# Reading a nanobody interface with LAMTOR5

The target, Ragulator complex protein LAMTOR5: MEATLEQHLEDTMKNPSIVGVLCTDSQGLNLGCRGTLSDEHAGVISVLAQQAAKLTSDPTDIPVVCLESDNGNIMIQKHDGITVAVHKMA

The starting nanobody: QVQLVESGGGSVQAGGSLRLSCAASGYTDSIYVIAWFRQAPGKGDERVAVINTRNGNTNYADSVKGRFTISQDNAKNTVYLQMNSLKPEDTALYYCASESEDDDGYSTINWGQGTQVTVSS

The site includes the target's helical Met13 and Lys14, the loop from Asn15 to Ile18, the strand residue Val19, and Met89 and Ala90 at the chain's end. Numbering runs sequentially along each chain rather than by an antibody scheme. All structures and binding effects here are computed estimates, untested by experiment.

Each step changes the incumbent, the best design so far, and is compared with it. Changes are always in the binder.

## CDR2 and CDR3 around the target loop

Step 1 changes Val50 to Asn in CDR2, where the valine rests against target Met89. Would you tag this variant better, worse or a tie?

Prediction: Better. Asn50 keeps the Met89 contact and adds a hydrogen bond to the backbone of target Pro16. Its amide probably satisfies a backbone carbonyl, which valine cannot do. This variant becomes the incumbent.

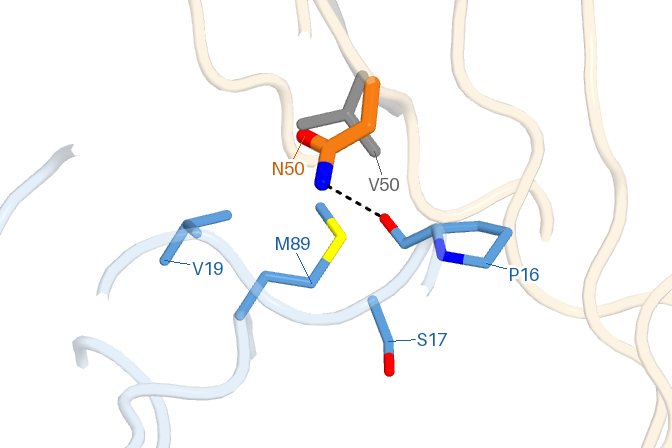
Val50 to Asn, with the old side chain gray, the new one orange, and target Pro16, Ser17, Val19 and Met89 blue. In every panel, a dashed line is a polar contact in that particular model; only those that persist from model to model count as bonds in the text.

Step 2 changes Asn57 to Arg in CDR2 and Ser98 to Tyr in CDR3. Asn57 hydrogen-bonds to the backbone of target Ala90, while Ser98 grazes target Pro16. Does the pair improve or worsen binding?

Prediction: Worsens it greatly, and the incumbent stays. No reliable bound arrangement emerges, so contacts cannot explain the loss. Either larger side chain could be hard to accommodate.

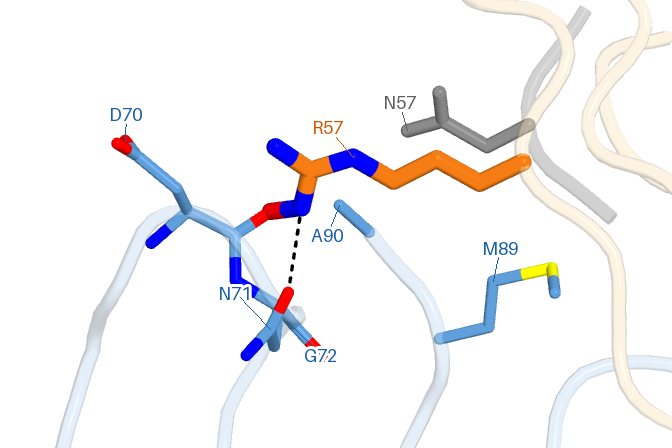
Asn57 to Arg, with target Asp70, Asn71, Gly72, Met89 and Ala90.

Step 3 changes Asn59 to Glu in CDR2 and Glu99 to Asp in CDR3. Asn59 touches target Val19. Glu99 lies against target Pro16 and hydrogen-bonds to the backbone and side chain of Ser17. What's the binding verdict?

Prediction: Favorable, with stronger binding expected, and both changes carry forward. Glu59 reaches target Met89 as well as Val19, while Asp99 gives up only the backbone bond. Binder Phe37, Asn50 and Asn52 gain packing against target Pro16, Val19 and Ala90, respectively. The interface may settle more closely, though neither change can be credited alone.

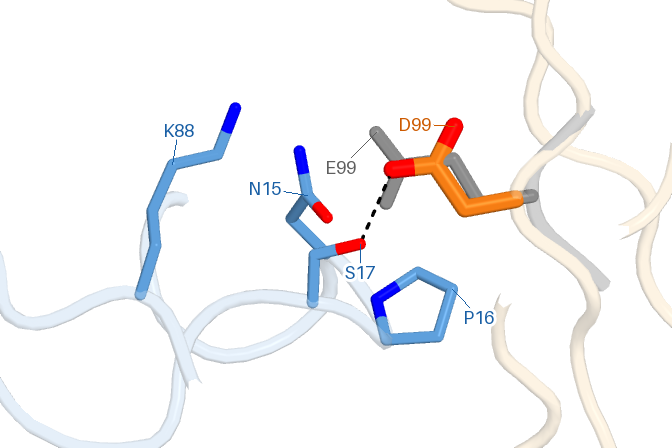
Glu99 to Asp, with target Asn15, Pro16, Ser17 and Lys88.

Step 4 changes Ile109 to Val in CDR3, where the isoleucine touches target Asn15 and Pro16. What verdict would you give it?

Prediction: Neutral; modeled binding is about flat, and the incumbent keeps Ile109. Valine retains Pro16 but loses Asn15, and binder Ala97 slips off Pro16. Those lost contacts appear to matter little here.

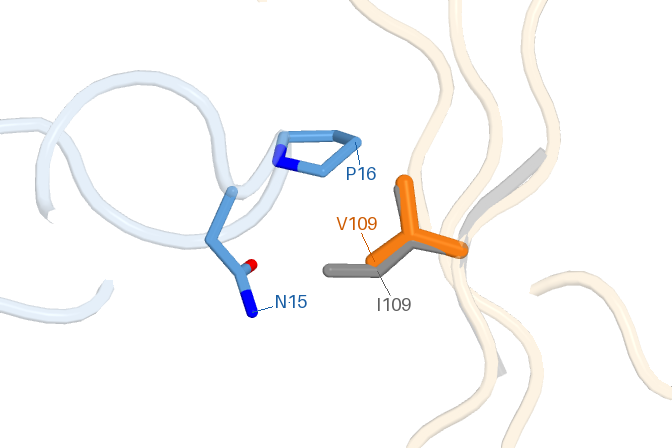
Ile109 to Val, with target Asn15 and Pro16.

Step 5 changes Ala97 to Tyr in CDR3, where the alanine sits against target Pro16. Is this variant better, worse or a tie?

Prediction: Far worse, so Ala97 stays. The variant cannot be placed on the target with confidence. A space that suits a methyl group probably has no room for an aromatic ring.

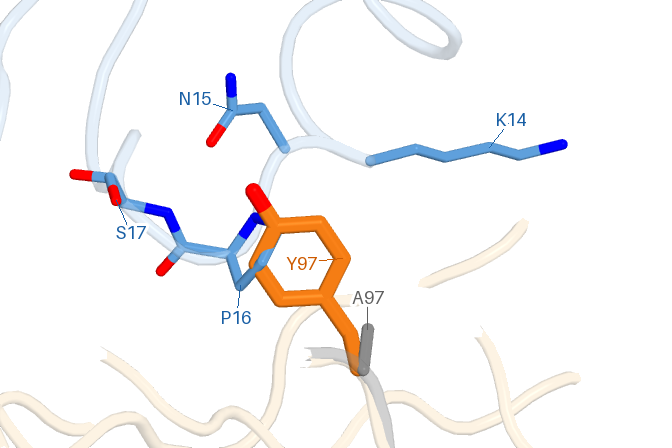
Ala97 to Tyr, overlaid on the earlier design's pose, with target Lys14, Asn15, Pro16 and Ser17.

## The surface facing Pro16, Ser17 and Val19

Step 6 changes Asn50 to Thr. The asparagine bonds to the backbone of target Pro16 and touches Val19 and Met89. Can you tell whether this improves or worsens binding?

Prediction: Worsens it greatly, and Asn50 stays. Threonine still touches Val19 and Met89, but the backbone bond disappears, and binder Val33 loses contact with Met89. Like valine, threonine is short and branched, suggesting that this position needs the amide's reach as well as its polarity.

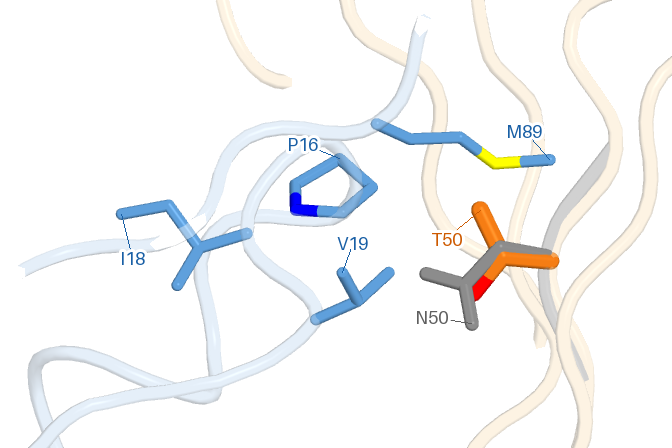
Asn50 to Thr, with target Pro16, Ile18, Val19 and Met89.

Step 7 changes Tyr32 to Phe in CDR1 and Glu59 to Asn. Tyr32 hydrogen-bonds to target Ser17, and Glu59 spans target Val19 and Met89. What's the binding verdict on the pair?

Prediction: Unfavorable, with weaker binding expected, so neither is kept. Phe32, lacking the hydroxyl, only brushes Ser17. Asn59 touches just Val19, and binder Phe37 loses target Met13. The missing bond, the reduced packing or both could be responsible.

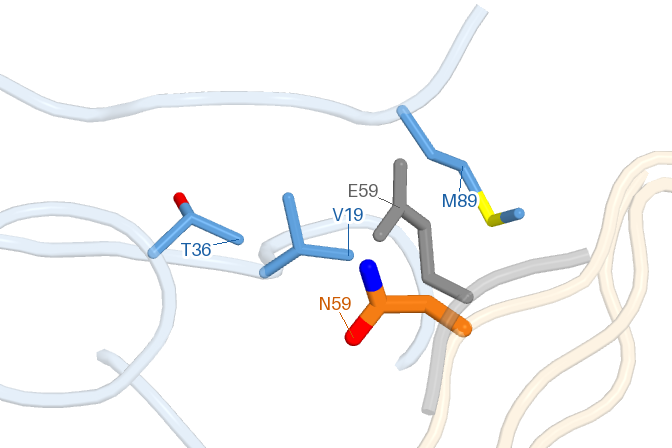
Glu59 to Asn, with target Val19, Thr36 and Met89.

Step 8 changes Ala35 to Ile in CDR1 and Asn57 to Arg. Ala35 lies against target Pro16, and Asn57 bonds to the backbone of target Ala90. What verdict would you give them?

Prediction: Unfavorable; modeled binding drops sharply, and the incumbent holds. There is no trustworthy bound structure to inspect. Isoleucine may crowd Pro16, but Arg57 also features in the loss at step 2, so the cause is unresolved.

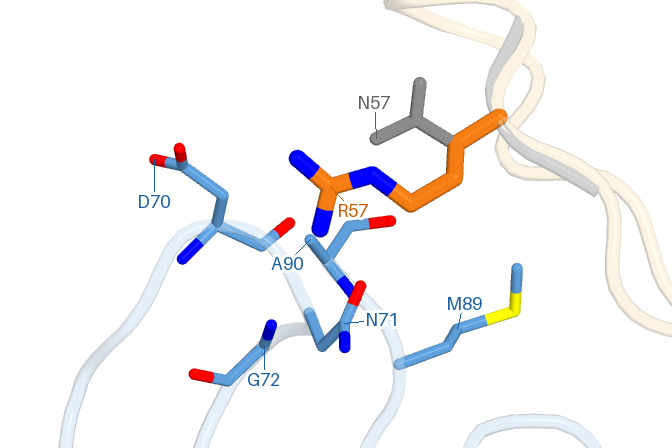
Asn57 to Arg, overlaid on the earlier design's pose, with target Asp70, Asn71, Gly72, Met89 and Ala90.

Step 9 changes Asn50 to Val and Asp99 to Glu. Asn50 bonds to the target's Pro16 backbone and touches Val19 and Met89, while Asp99 touches Pro16 and bonds to Ser17. Which tag fits: better, worse or tie?

Prediction: Far worse, and neither is kept. Glu99 regains its bond to the Ser17 backbone, but Val50 touches only Met89. Binder Phe37 also loses target Met13 and Pro16, and binder Glu59 loses Met89. Steps 1 and 6 suggest that removing Asn50 accounts for at least part of the drop.

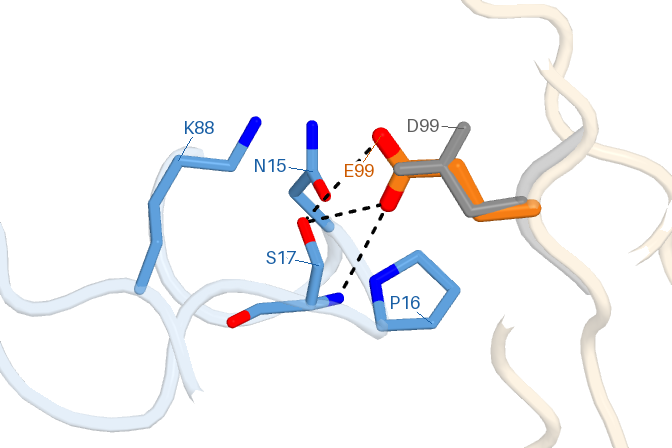
Asp99 to Glu, with target Asn15, Pro16, Ser17 and Lys88.

Step 10 changes Glu59 to Tyr and Asp99 to Trp. Glu59 contacts target Val19 and Met89, and Asp99 contacts target Pro16 and Ser17. Do these changes improve or worsen binding?

Prediction: They worsen it greatly, leaving the incumbent in place. The binder's position becomes uncertain. Large rings in place of acidic side chains may obstruct the fit at either position.

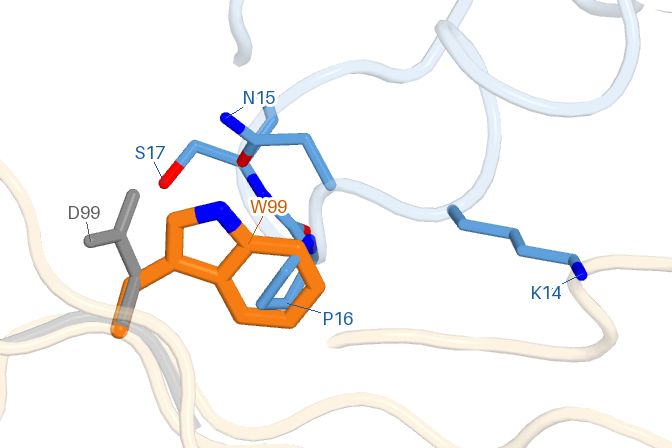
Asp99 to Trp, overlaid on the earlier design's pose, with target Lys14, Asn15, Pro16 and Ser17.

## Around Met89 and Ala90

Step 11 changes Asn55 to Val in CDR2. In the incumbent, this asparagine only skims target Ala90. What's the binding verdict?

Prediction: Indifferent, with no real change expected, so Asn55 stays. Valine makes no consistent target contact, and binder Glu59 loses target Met89. Position 55 seems peripheral to the interface.

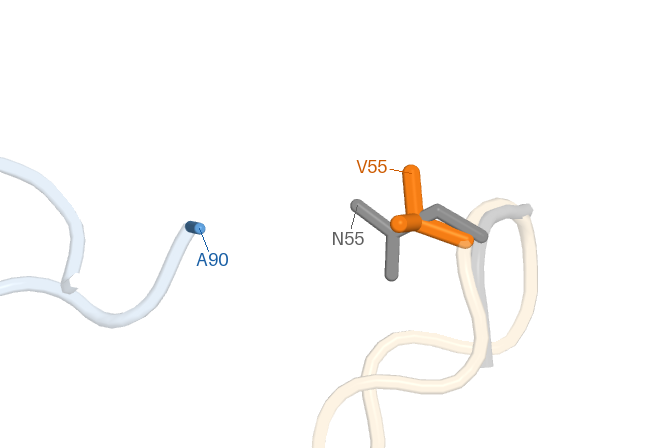
Asn55 to Val, with target Ala90.

Step 12 changes Val33 to Tyr in CDR1 and Glu59 to Asn. Val33 touches target Pro16, Ser17 and Met89, while Glu59 touches Val19 and Met89. What verdict would you give this pair?

Prediction: Favorable; modeled binding goes up, and both changes enter the incumbent. Tyr33 keeps valine's contacts and adds a hydrogen bond to the Met89 backbone. Asn59 touches only Val19, binder Phe37 and Ala97 lose Pro16, and binder Asp99 loses its bond to Ser17. Tyrosine's ring and hydroxyl plausibly outweigh these losses, although that change is never tested alone.

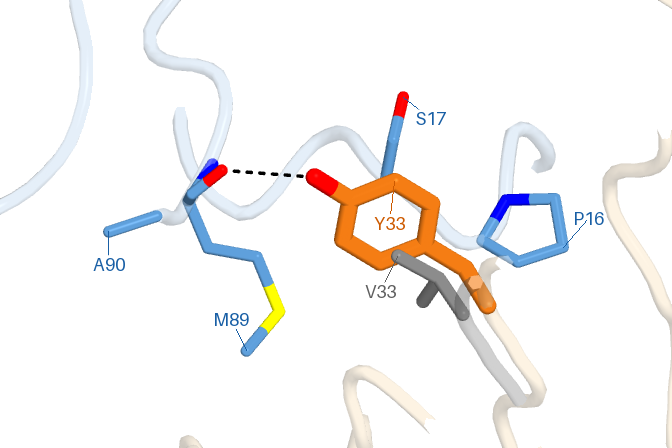
Val33 to Tyr, with target Pro16, Ser17, Met89 and Ala90.

Step 13 changes Ile51 to Leu and Asn57 to Lys, both in CDR2. Ile51 grazes target Met89, and Asn57 bonds to the backbone of target Ala90. Would you call this better, worse or a tie?

Prediction: Worse, so neither is kept. Leu51 remains at the fringe of Met89. Lys57 rests against Ala90 but bonds to the backbone of target Asp70 instead. That may be a poor trade, though an effect of Leu51 within the binder cannot be excluded.

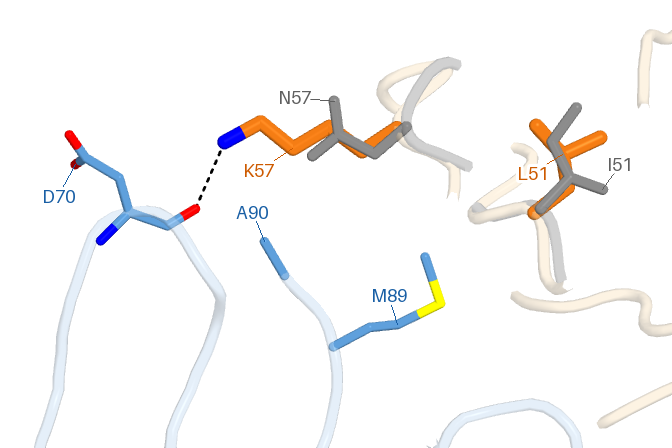
Asn57 to Lys and Ile51 to Leu, with target Asp70, Met89 and Ala90.

## The neighborhood of Pro16

Step 14 changes Ala35 to Val and Asn50 to Val. Ala35 touches target Pro16, while Asn50 bonds to that proline's backbone and contacts Val19 and Met89. Does this improve or worsen binding?

Prediction: Worsens it greatly, and the incumbent stands. No dependable placement is found. Val50 cannot make the amide's hydrogen bond, and extra bulk at position 35 may add to the cost.

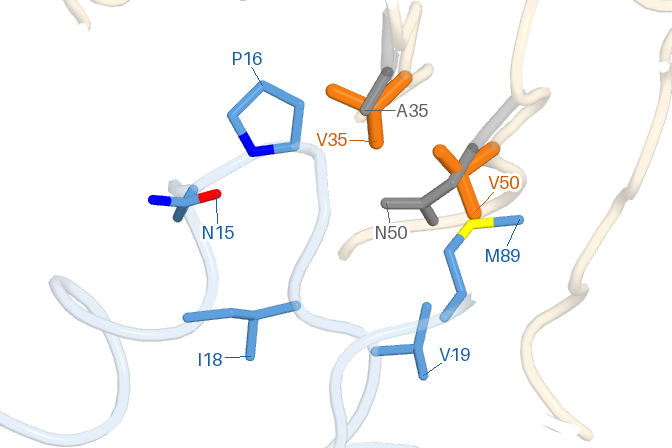
Asn50 to Val and Ala35 to Val, with target Asn15, Pro16, Ile18, Val19 and Met89.

Step 15 changes Ser98 to Phe. The serine makes only glancing contact with target Pro16. What's the binding verdict?

Prediction: Unfavorable, with weaker binding expected, so Ser98 stays. Phenylalanine also just grazes Pro16, and the contacts do not explain the loss. Together with step 2, this suggests that a ring here may disturb the shape of CDR3.

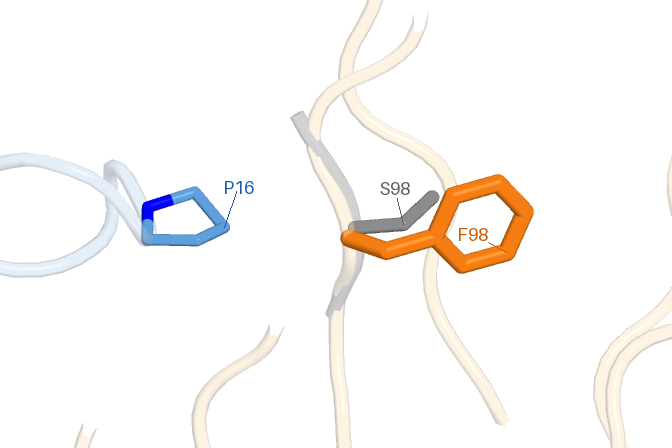
Ser98 to Phe, with target Pro16.

Step 16 changes Thr58 to Met in CDR2 and Asp99 to Leu. Thr58 scarcely reaches target Met89, and Asp99 rests against target Pro16. What verdict would you give them?

Prediction: Unfavorable; modeled binding falls steeply, and neither is kept. The bound arrangement is too uncertain to read. Position 99 may prefer a polar side chain near target Ser17, consistent with step 10, but Met58 could also contribute.

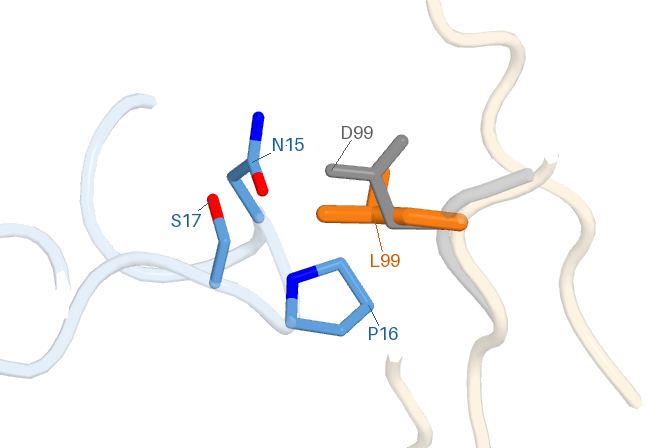
Asp99 to Leu, overlaid on the earlier design's pose, with target Asn15, Pro16 and Ser17.

## The whole interface

The best design is the incumbent from step 12, predicted to bind far better than the start, with a confidently modeled interface. It carries Val33 to Tyr, Val50 to Asn and Glu99 to Asp, while position 59 is back to Asn.

Its sequence: QVQLVESGGGSVQAGGSLRLSCAASGYTDSIYYIAWFRQAPGKGDERVANINTRNGNTNYADSVKGRFTISQDNAKNTVYLQMNSLKPEDTALYYCASDSEDDDGYSTINWGQGTQVTVSS

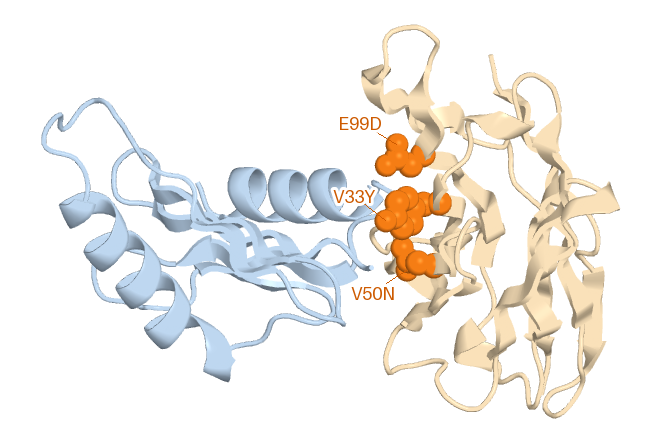
The final complex, with the target pale blue, the binder pale orange, and side chains that differ from the start as orange spheres.

The predictions favor a binder that packs around target Pro16 and Met89 while hydrogen-bonding to the target's backbone. The clearest preference is for Asn50, whose amide reaches the Pro16 backbone where Val and Thr do not. Tyr33 bonds to the Met89 backbone, and Asn52 and Asn57 to that of Ala90, although 33 and 57 are varied only in pairs and 52 never.

The favored design keeps small residues at binder positions 35, 97 and 98, and a short acidic one at 99. Asn or Glu at 59 covers target Val19, Ile or Val serves at 109, and position 55 tolerates Val. In the framework, never varied here, Phe37, Arg47 and Trp111 together cover target Met13, Lys14 and Val19, while Asp45 forms a salt bridge with Lys14.

The predictions argue most directly against Val or Thr at 50 and aromatic rings at 97 or 98. Less certainly, because those changes come in pairs, they disfavor branched side chains at 35, long basic ones at 57 and bulky hydrophobic ones at 99.